User: The target is the CRISPR-associated endoribonuclease Cas2 from Cyanobacteriota.

Target sequence: MFYLICYDIVLDRRRNKVAHLLEGYGMRVQKSVFECVLTPDQRDMLQRRLNRYIKPNEDQVRFYPLSPRYRQKVLVLGLQPQREVDDVAFIV

Starting binder sequence: MTRIEFLLEEAADLLKKLSPEKQKEFKQRLNQHLKDVKGMKGKAYRKAMTEFLSKMLPDQVLAIEAQQ

This is the structural model for those sequences.
Amino acid sequence: MFYLICYDIVLDRRRNKVAHLLEGYGMRVQKSVFECVLTPDQRDMLQRRLNRYIKPNEDQVRFYPLSPRYRQKVLVLGLQPQREVDDVAFIV
Amino acid sequence: MTRIEFLLEEAADLLKKLSPEKQKEFKQRLNQHLKDVKGMKGKAYRKAMTEFLSKMLPDQVLAIEAQQ
């Protein structure tokens, strides 16, 4: 399943850890936004690893699933991506 | 920070949350892998280490959860 993953993390050290973690699962498309194609097992493990870094009372991570139909409708204005997440091999 | 350095730091952090018996088990797995990759360089080393840690880290998470 394709996921858009967005985060708002207060402490710089935790935010850097989350970004490093997500780089193993997908592509960074904005400062705090990743695109990931995840199997159910990968999504579950990613959630478990993220939960170990975040502080639930100050941090937030959002997973937005996009079906293939709605993924095609994503509009990008300005700087265009050179690669899509489907074009890159990831090591989780 | 390199990808391997990040993965090793995560593995070390997860070890601290495990029982002494589980810490010994995962340390032994890592030590055996380090022997297996001894003498590998560059891309081959990075590939082997990343593949190993990508498997070991989920196993550590599951082991921590089994303690709860």

Model: All structures and binding outcomes here are computed predictions, not measurements.

User: The first mutant has aspartate in place of binder Phe6, which rests against target Lys17, His20 and Leu21. Can this replacement be regarded as beneficial?

Model: Yes, it is predicted to be beneficial, and the mutant becomes the running best. Asp6 still touches target Lys17, forms a salt bridge with Arg13 and hydrogen-bonds to His20, while binder Arg3 pairs with target Glu23. A carboxylate probably suits this basic patch.

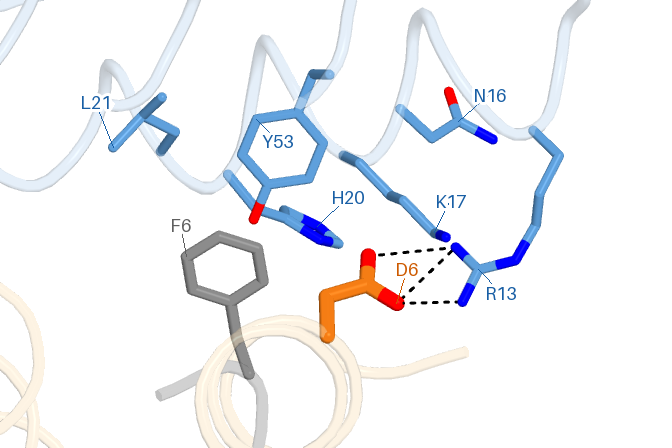
Aspartate in place of Phe6 near target Arg13, Lys17 and His20, with the old side chain gray, the new one orange and target residues blue. Dashes in these pictures mark polar contacts in a single prediction; some don't hold up in repeat predictions, and the text doesn't count them.

User: Next, phenylalanine returns in place of that Asp6, with isoleucines in place of Leu14 and Leu57, which touch target Arg52 and Arg49 respectively. Does this strengthen binding?

Model: Yes, predicted binding strengthens greatly, and all three replacements carry forward. Phe6 covers target Lys17, His20, Leu21 and Tyr53, and the isoleucines keep the leucines' partners. Since aspartate beats phenylalanine when tested alone, the isoleucines may be responsible, though their contacts do not show why.

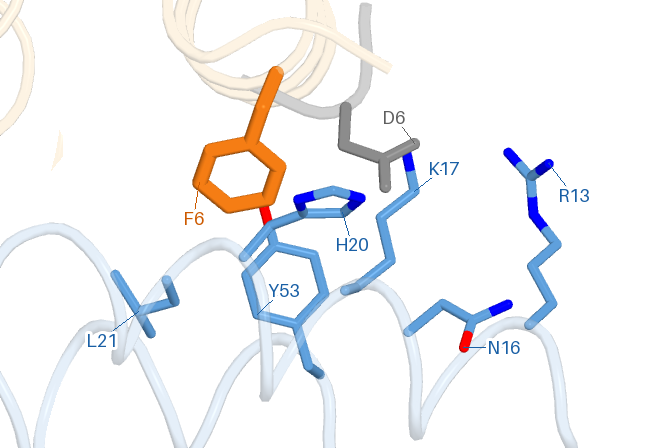
Phenylalanine in place of Asp6, near target Lys17, His20, Leu21 and Tyr53.

User: Binder Lys17 sits near the similarly charged target Arg52, Ser54 grazes target Ile91 and Val92, and Pro58 touches target Met45. What consequence follows from glutamate in place of Lys17, asparagine in place of Ser54 and serine in place of Pro58?

Model: Modelled binding becomes stronger, making this the running best. Glu17 forms a salt bridge with target Arg52, and Ser58 stays against Met45. Asn54 hydrogen-bonds to target Arg49 and the Ile91 backbone while touching Val92. Relieved repulsion and added hydrogen bonds plausibly both help, but their shares cannot be separated.

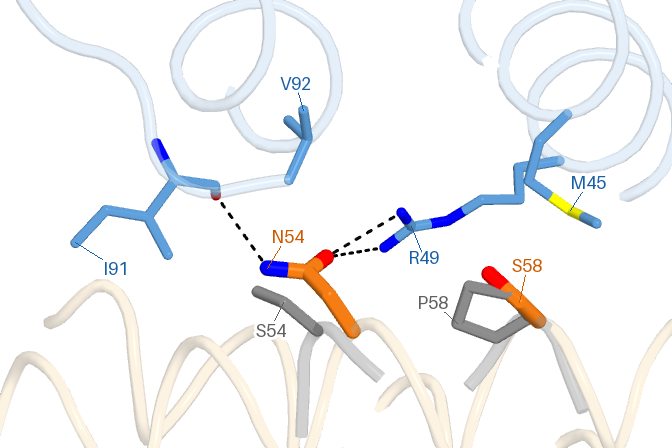
Asparagine in place of Ser54 and serine in place of Pro58, near target Met45, Arg49, Ile91 and Val92.

User: Now take isoleucine in place of that Asn54, leucine in place of Val61, which touches target Met45 and Arg48, and tyrosine in place of Glu65, which pairs with Arg48. Is this expected to enhance or reduce affinity?

Model: It is expected to reduce affinity sharply, so the running best stands. Ile54 touches target Ile91 and Val92 without the hydrogen bonds, while Leu61 and Tyr65 hardly reach the target. Losing several polar links together probably loosens this helix's hold.

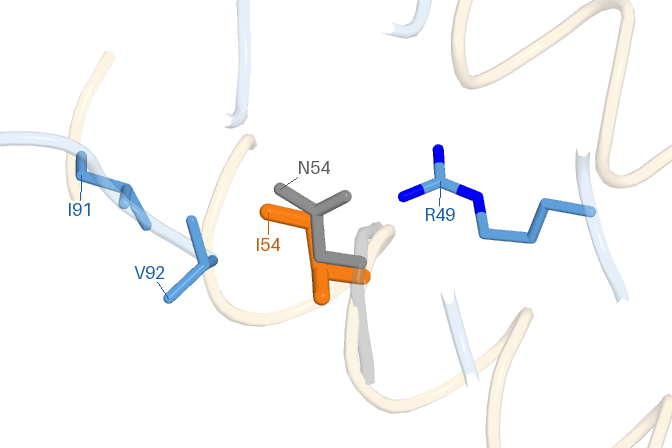
Isoleucine in place of Asn54, near target Arg49, Ile91 and Val92.

User: Binder Met1, Ile14 and Glu51 touch target His20, Arg52 and Ile91 respectively. With aspartate in place of Met1, glutamate in place of Ile14 and threonine in place of Glu51, is the effect on affinity positive, negative or null?

Model: Negative, by prediction. Asp1 has no stable contact, and Thr51 only brushes target Ile91. Glu14 gains a salt bridge to target Arg52 as binder Glu17 loses its own, suggesting that the two acids compete for one partner.

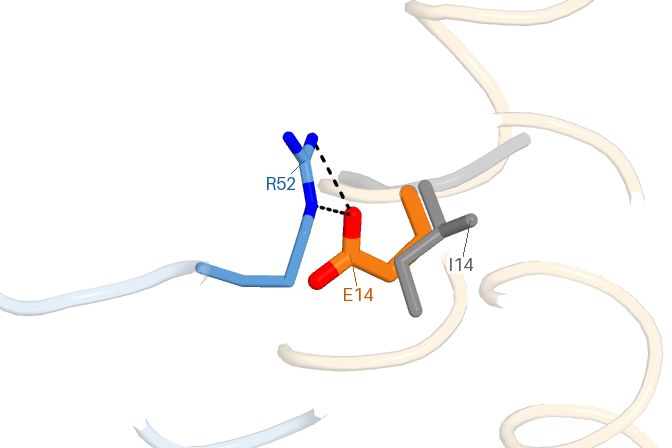
Glutamate in place of Ile14, beside target Arg52.

User: Binder Arg3 hydrogen-bonds to the target's His20 backbone, Glu10 pairs with target Arg49 and touches Tyr53, and Glu51 meets target Ile91. Is a mutant with tryptophan in place of Arg3, arginine in place of Glu10 and lysine in place of Glu51 predicted to bind more strongly?

Model: No, it appears to bind far more weakly, and no reliable complex emerges. Two charge reversals facing a basic surface could be responsible, but there are no trustworthy contacts to check.

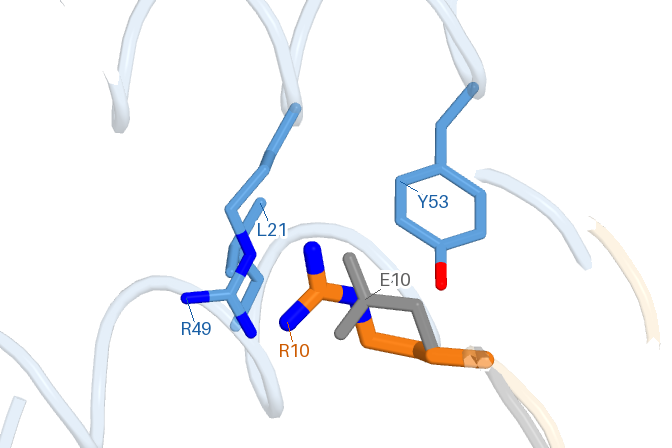
Arginine in place of Glu10, overlaid on the earlier pose near target Leu21, Arg49 and Tyr53.

User: Consider methionine in place of Phe6, aspartate in place of Glu10 and tyrosine in place of Asn54. The old ring lies on the target's His20 patch, and the other two hold target Arg49. Can this be regarded as beneficial?

Model: No, it is predicted to be highly detrimental, leaving the binder's placement uncertain. Aspartate keeps the charge but may be too short to reach target Arg49, although either accompanying replacement could matter as much.

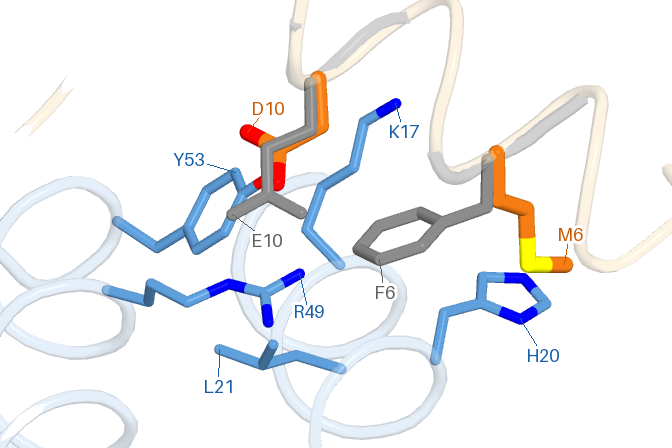
Methionine in place of Phe6 and aspartate in place of Glu10, overlaid on the earlier pose near target His20, Arg49 and Tyr53.

User: What about serine in place of Phe6, tyrosine in place of Glu10 and proline in place of Glu51, whose target partners include His20, Arg49 and Ile91 respectively? Does that strengthen binding?

Model: No, computed binding gets much weaker, with no dependable binding arrangement. Serine offers little surface, tyrosine lacks the charge and proline can disrupt a helix, so any of them might contribute.

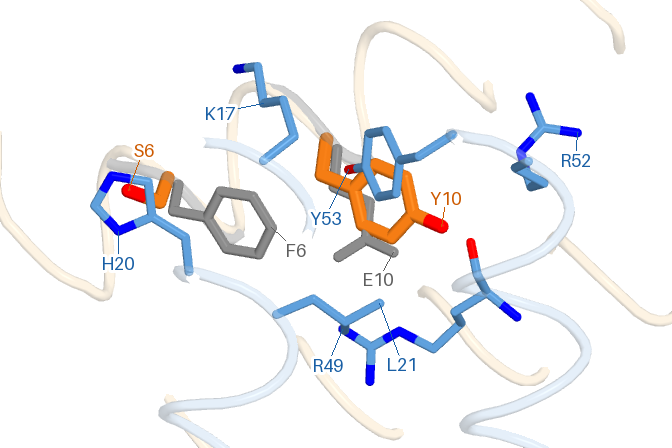
Tyrosine in place of Glu10 and serine in place of Phe6, overlaid on the earlier pose near target His20, Arg49 and Tyr53.

User: Binder Leu7 only skims target Arg49. What consequence does tryptophan in place of Leu7 have?

Model: Predicted binding becomes much weaker. Trp7 presses against target Arg49, and the salt bridge from binder Glu10 to that arginine disappears, as does the one from Glu9 to target Lys17. The bulky ring seems to disturb pairings that new contacts elsewhere cannot make up for.

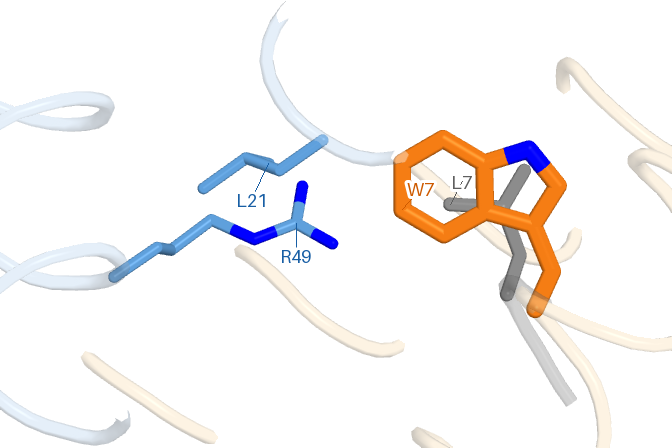
Tryptophan in place of Leu7, near target Leu21 and Arg49.

User: Binder Ile57 lies against target Arg49. Is arginine in place of Ile57 expected to enhance or reduce affinity?

Model: It is expected to reduce it greatly. Arg57 still touches target Arg49 but brings two positive charges together, so repulsion is the likely cause.

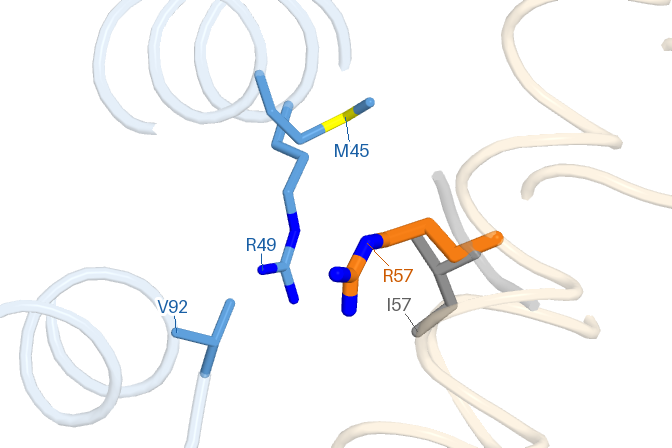
Arginine in place of Ile57, near target Met45, Arg49 and Val92.

User: Binder Glu9 pairs with target Lys17, Ile14 touches target Arg52, and Val61 meets target Met45 and Arg48. Is the effect of leucine in place of Glu9, alanine in place of Ile14 and methionine in place of Val61 positive, negative or null?

Model: Negative, as modelled. Leu9 loses the salt bridge and Ala14 scarcely reaches target Arg52. Met61 extends its contacts to target Arg49 and Arg52, apparently without offsetting those losses.

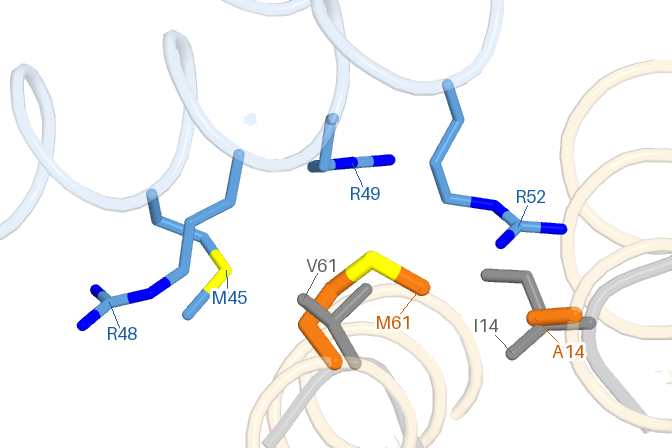
Methionine in place of Val61 and alanine in place of Ile14, near target Met45, Arg48, Arg49 and Arg52.

User: Next come phenylalanine in place of Met1, leucine in place of Glu10 and threonine in place of Ser58, where the old residues contact target His20, Arg49 and Met45 respectively. Is this mutant predicted to bind more strongly?

Model: No, it appears to bind far more weakly and cannot be placed with confidence. Every mutant so far lacking Glu10 shares that fate, which hints that its salt bridge matters, though each carries other replacements too.

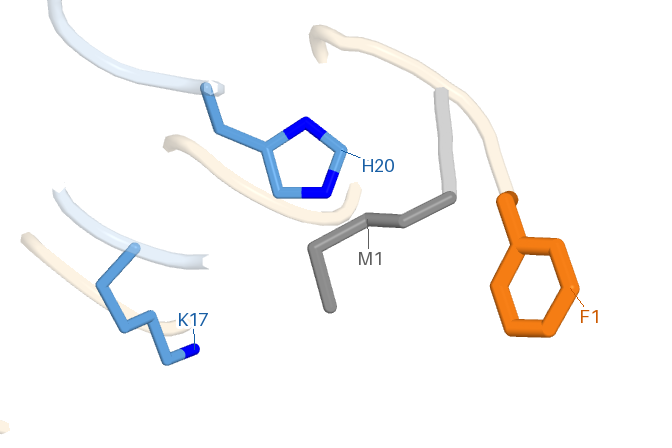
Phenylalanine in place of Met1, overlaid on the earlier pose near target Lys17 and His20.

User: Binder Asn54 hydrogen-bonds to target Arg49 and the Ile91 backbone. Can leucine in place of Asn54, on its own, be regarded as beneficial?

Model: No, it is predicted to be strongly detrimental. Leu54 keeps only the contact with target Val92. Leucine is similar in size but its side chain cannot hydrogen-bond, which points to the amide as the valuable feature.

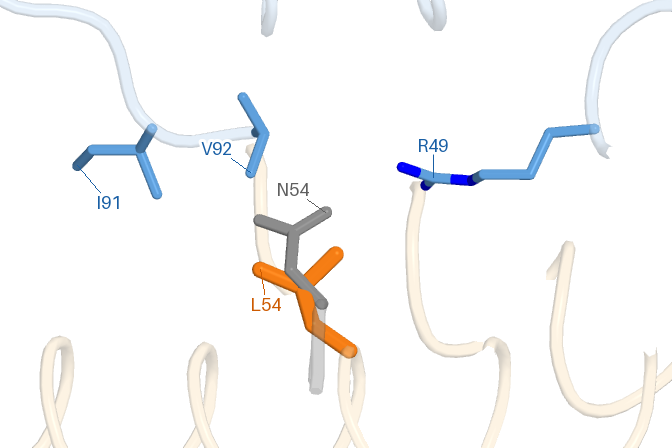
Leucine in place of Asn54, near target Arg49, Ile91 and Val92.

User: Binder Arg3 bonds to the backbone of target His20. Does isoleucine in place of Arg3 strengthen binding?

Model: No, modelled binding gets weaker. Ile3 makes only glancing contact with target His20, probably because it lacks arginine's reach and hydrogen-bond donors.

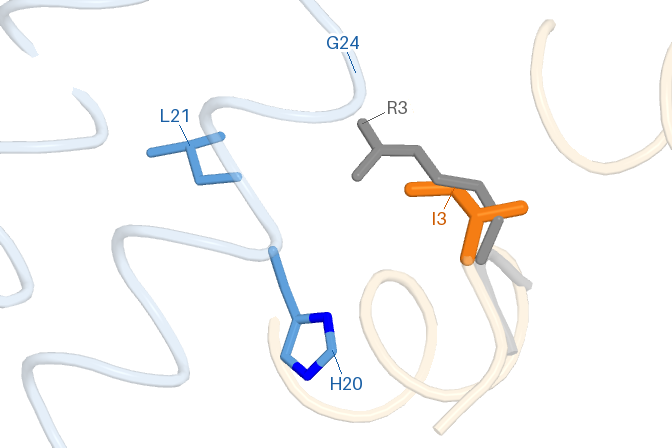
Isoleucine in place of Arg3, near target His20, Leu21 and Gly24.

User: What consequence does glutamine in place of Ile14, which leans on target Arg52, have for binding?

Model: Predicted binding becomes weaker. Gln14 keeps that contact and even adds a hydrogen bond to Arg52, while binder Met1 leaves target His20. The local contacts do not explain the decline.

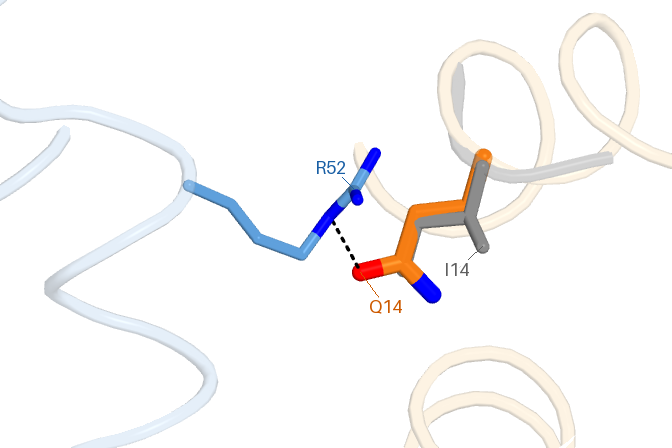
Glutamine in place of Ile14, beside target Arg52.

User: Now combine phenylalanine in place of Arg3, aspartate in place of Phe6 and leucine in place of Asn54. The first two originals contact target His20, and the third links target Arg49 and Ile91. Is this expected to enhance or reduce affinity?

Model: It is expected to reduce it severely, and no convincing complex forms. Leu54 alone is already very costly, so the result need not count against Asp6.

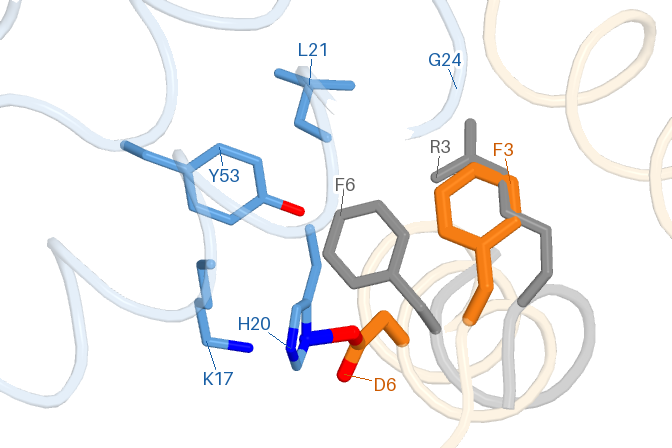
Phenylalanine in place of Arg3 and aspartate in place of Phe6, near target Lys17, His20, Leu21 and Tyr53.

User: Returning to the contact with target Arg52, is the effect of tryptophan in place of Ile14 positive, negative or null?

Model: Negative, according to the prediction. Trp14 spreads across target Arg48, Arg49 and Arg52, but binder Glu10 loses touch with target Tyr53, and binder Lys47 with target Ile91. The large ring may shift the rest of the interface.

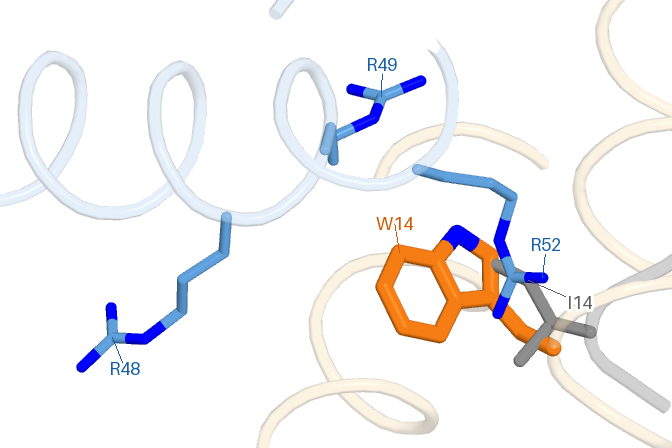
Tryptophan in place of Ile14, near target Arg48, Arg49 and Arg52.

User: Binder Phe6 covers the target's His20 patch, Asp13 grazes target Arg52, and Leu62 touches target Met45. Is a mutant with glutamine in place of Phe6, tryptophan in place of Asp13 and glutamine in place of Leu62 predicted to bind more strongly?

Model: No, it appears to bind much more weakly. Trp13 reaches target Tyr53, but Gln6 retains only target His20, and Gln62 leaves target Met45. Lost nonpolar packing on both helices is a plausible cause.

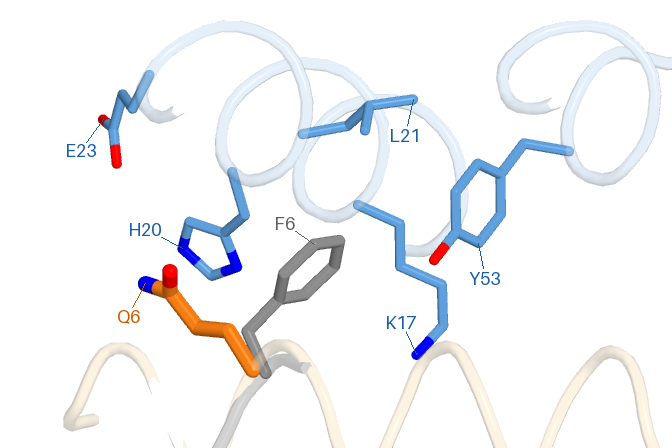
Glutamine in place of Phe6, near target Lys17, His20, Leu21 and Tyr53.

User: Take glutamate in place of that same Phe6, arginine in place of Lys47, which touches target Ile91, and valine in place of Ile57, which touches target Arg49. Can this be regarded as beneficial?

Model: No, it is predicted to be detrimental. Arg47 and Val57 keep those partners, but Glu6 touches only target His20, without the salt bridge seen for aspartate. It may give up the ring's packing for little return, though the other replacements could contribute.

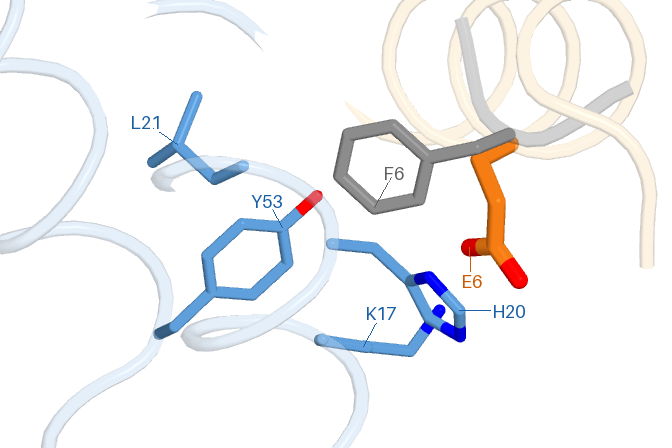
Glutamate in place of Phe6, near target Lys17, His20, Leu21 and Tyr53.

User: Which design ranks best overall?

Model: The third mutant, which is predicted to bind far better than the start. It retains Phe6 and carries Ile14, Glu17, Asn54, Ile57 and Ser58.

Its sequence: MTRIEFLLEEAADILKELSPEKQKEFKQRLNQHLKDVKGMKGKAYRKAMTEFLNKMISDQVLAIEAQQ

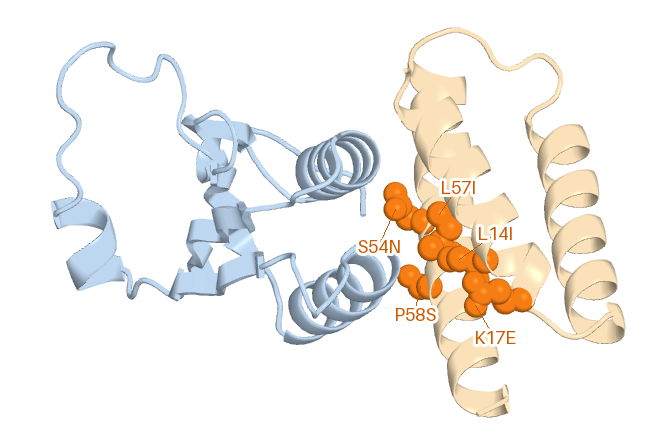
The whole final complex, with the target pale blue, the binder pale orange and side chains that differ from the start as orange spheres.

User: What does this target want from a binder?

Model: The predictions favor acidic side chains facing the target's basic ones: binder Glu9, Glu10, Glu17 and Glu65 pair with target Lys17, Arg49, Arg52 and Arg48 respectively. They also favor hydrogen bonds to the target backbone from binder Arg3 and especially Asn54, which holds target Arg49 too.

Moderately sized nonpolar residues, binder Ile14, Ile57, Val61 and Leu62, appear to suit the target's arginines and Met45. Binder position 6 allows two options: phenylalanine packs broadly in the best design, while aspartate wins their only direct comparison, in the starting background.

The predictions disfavor positive charge at binder position 57, tryptophan at 7 or 14, glutamine at 14, and nonpolar replacements for Arg3 or Asn54. Replacing Glu10 also looks risky, although it is never tested alone. Above all, they favor preserving the network around target Arg49 over simply adding contacts.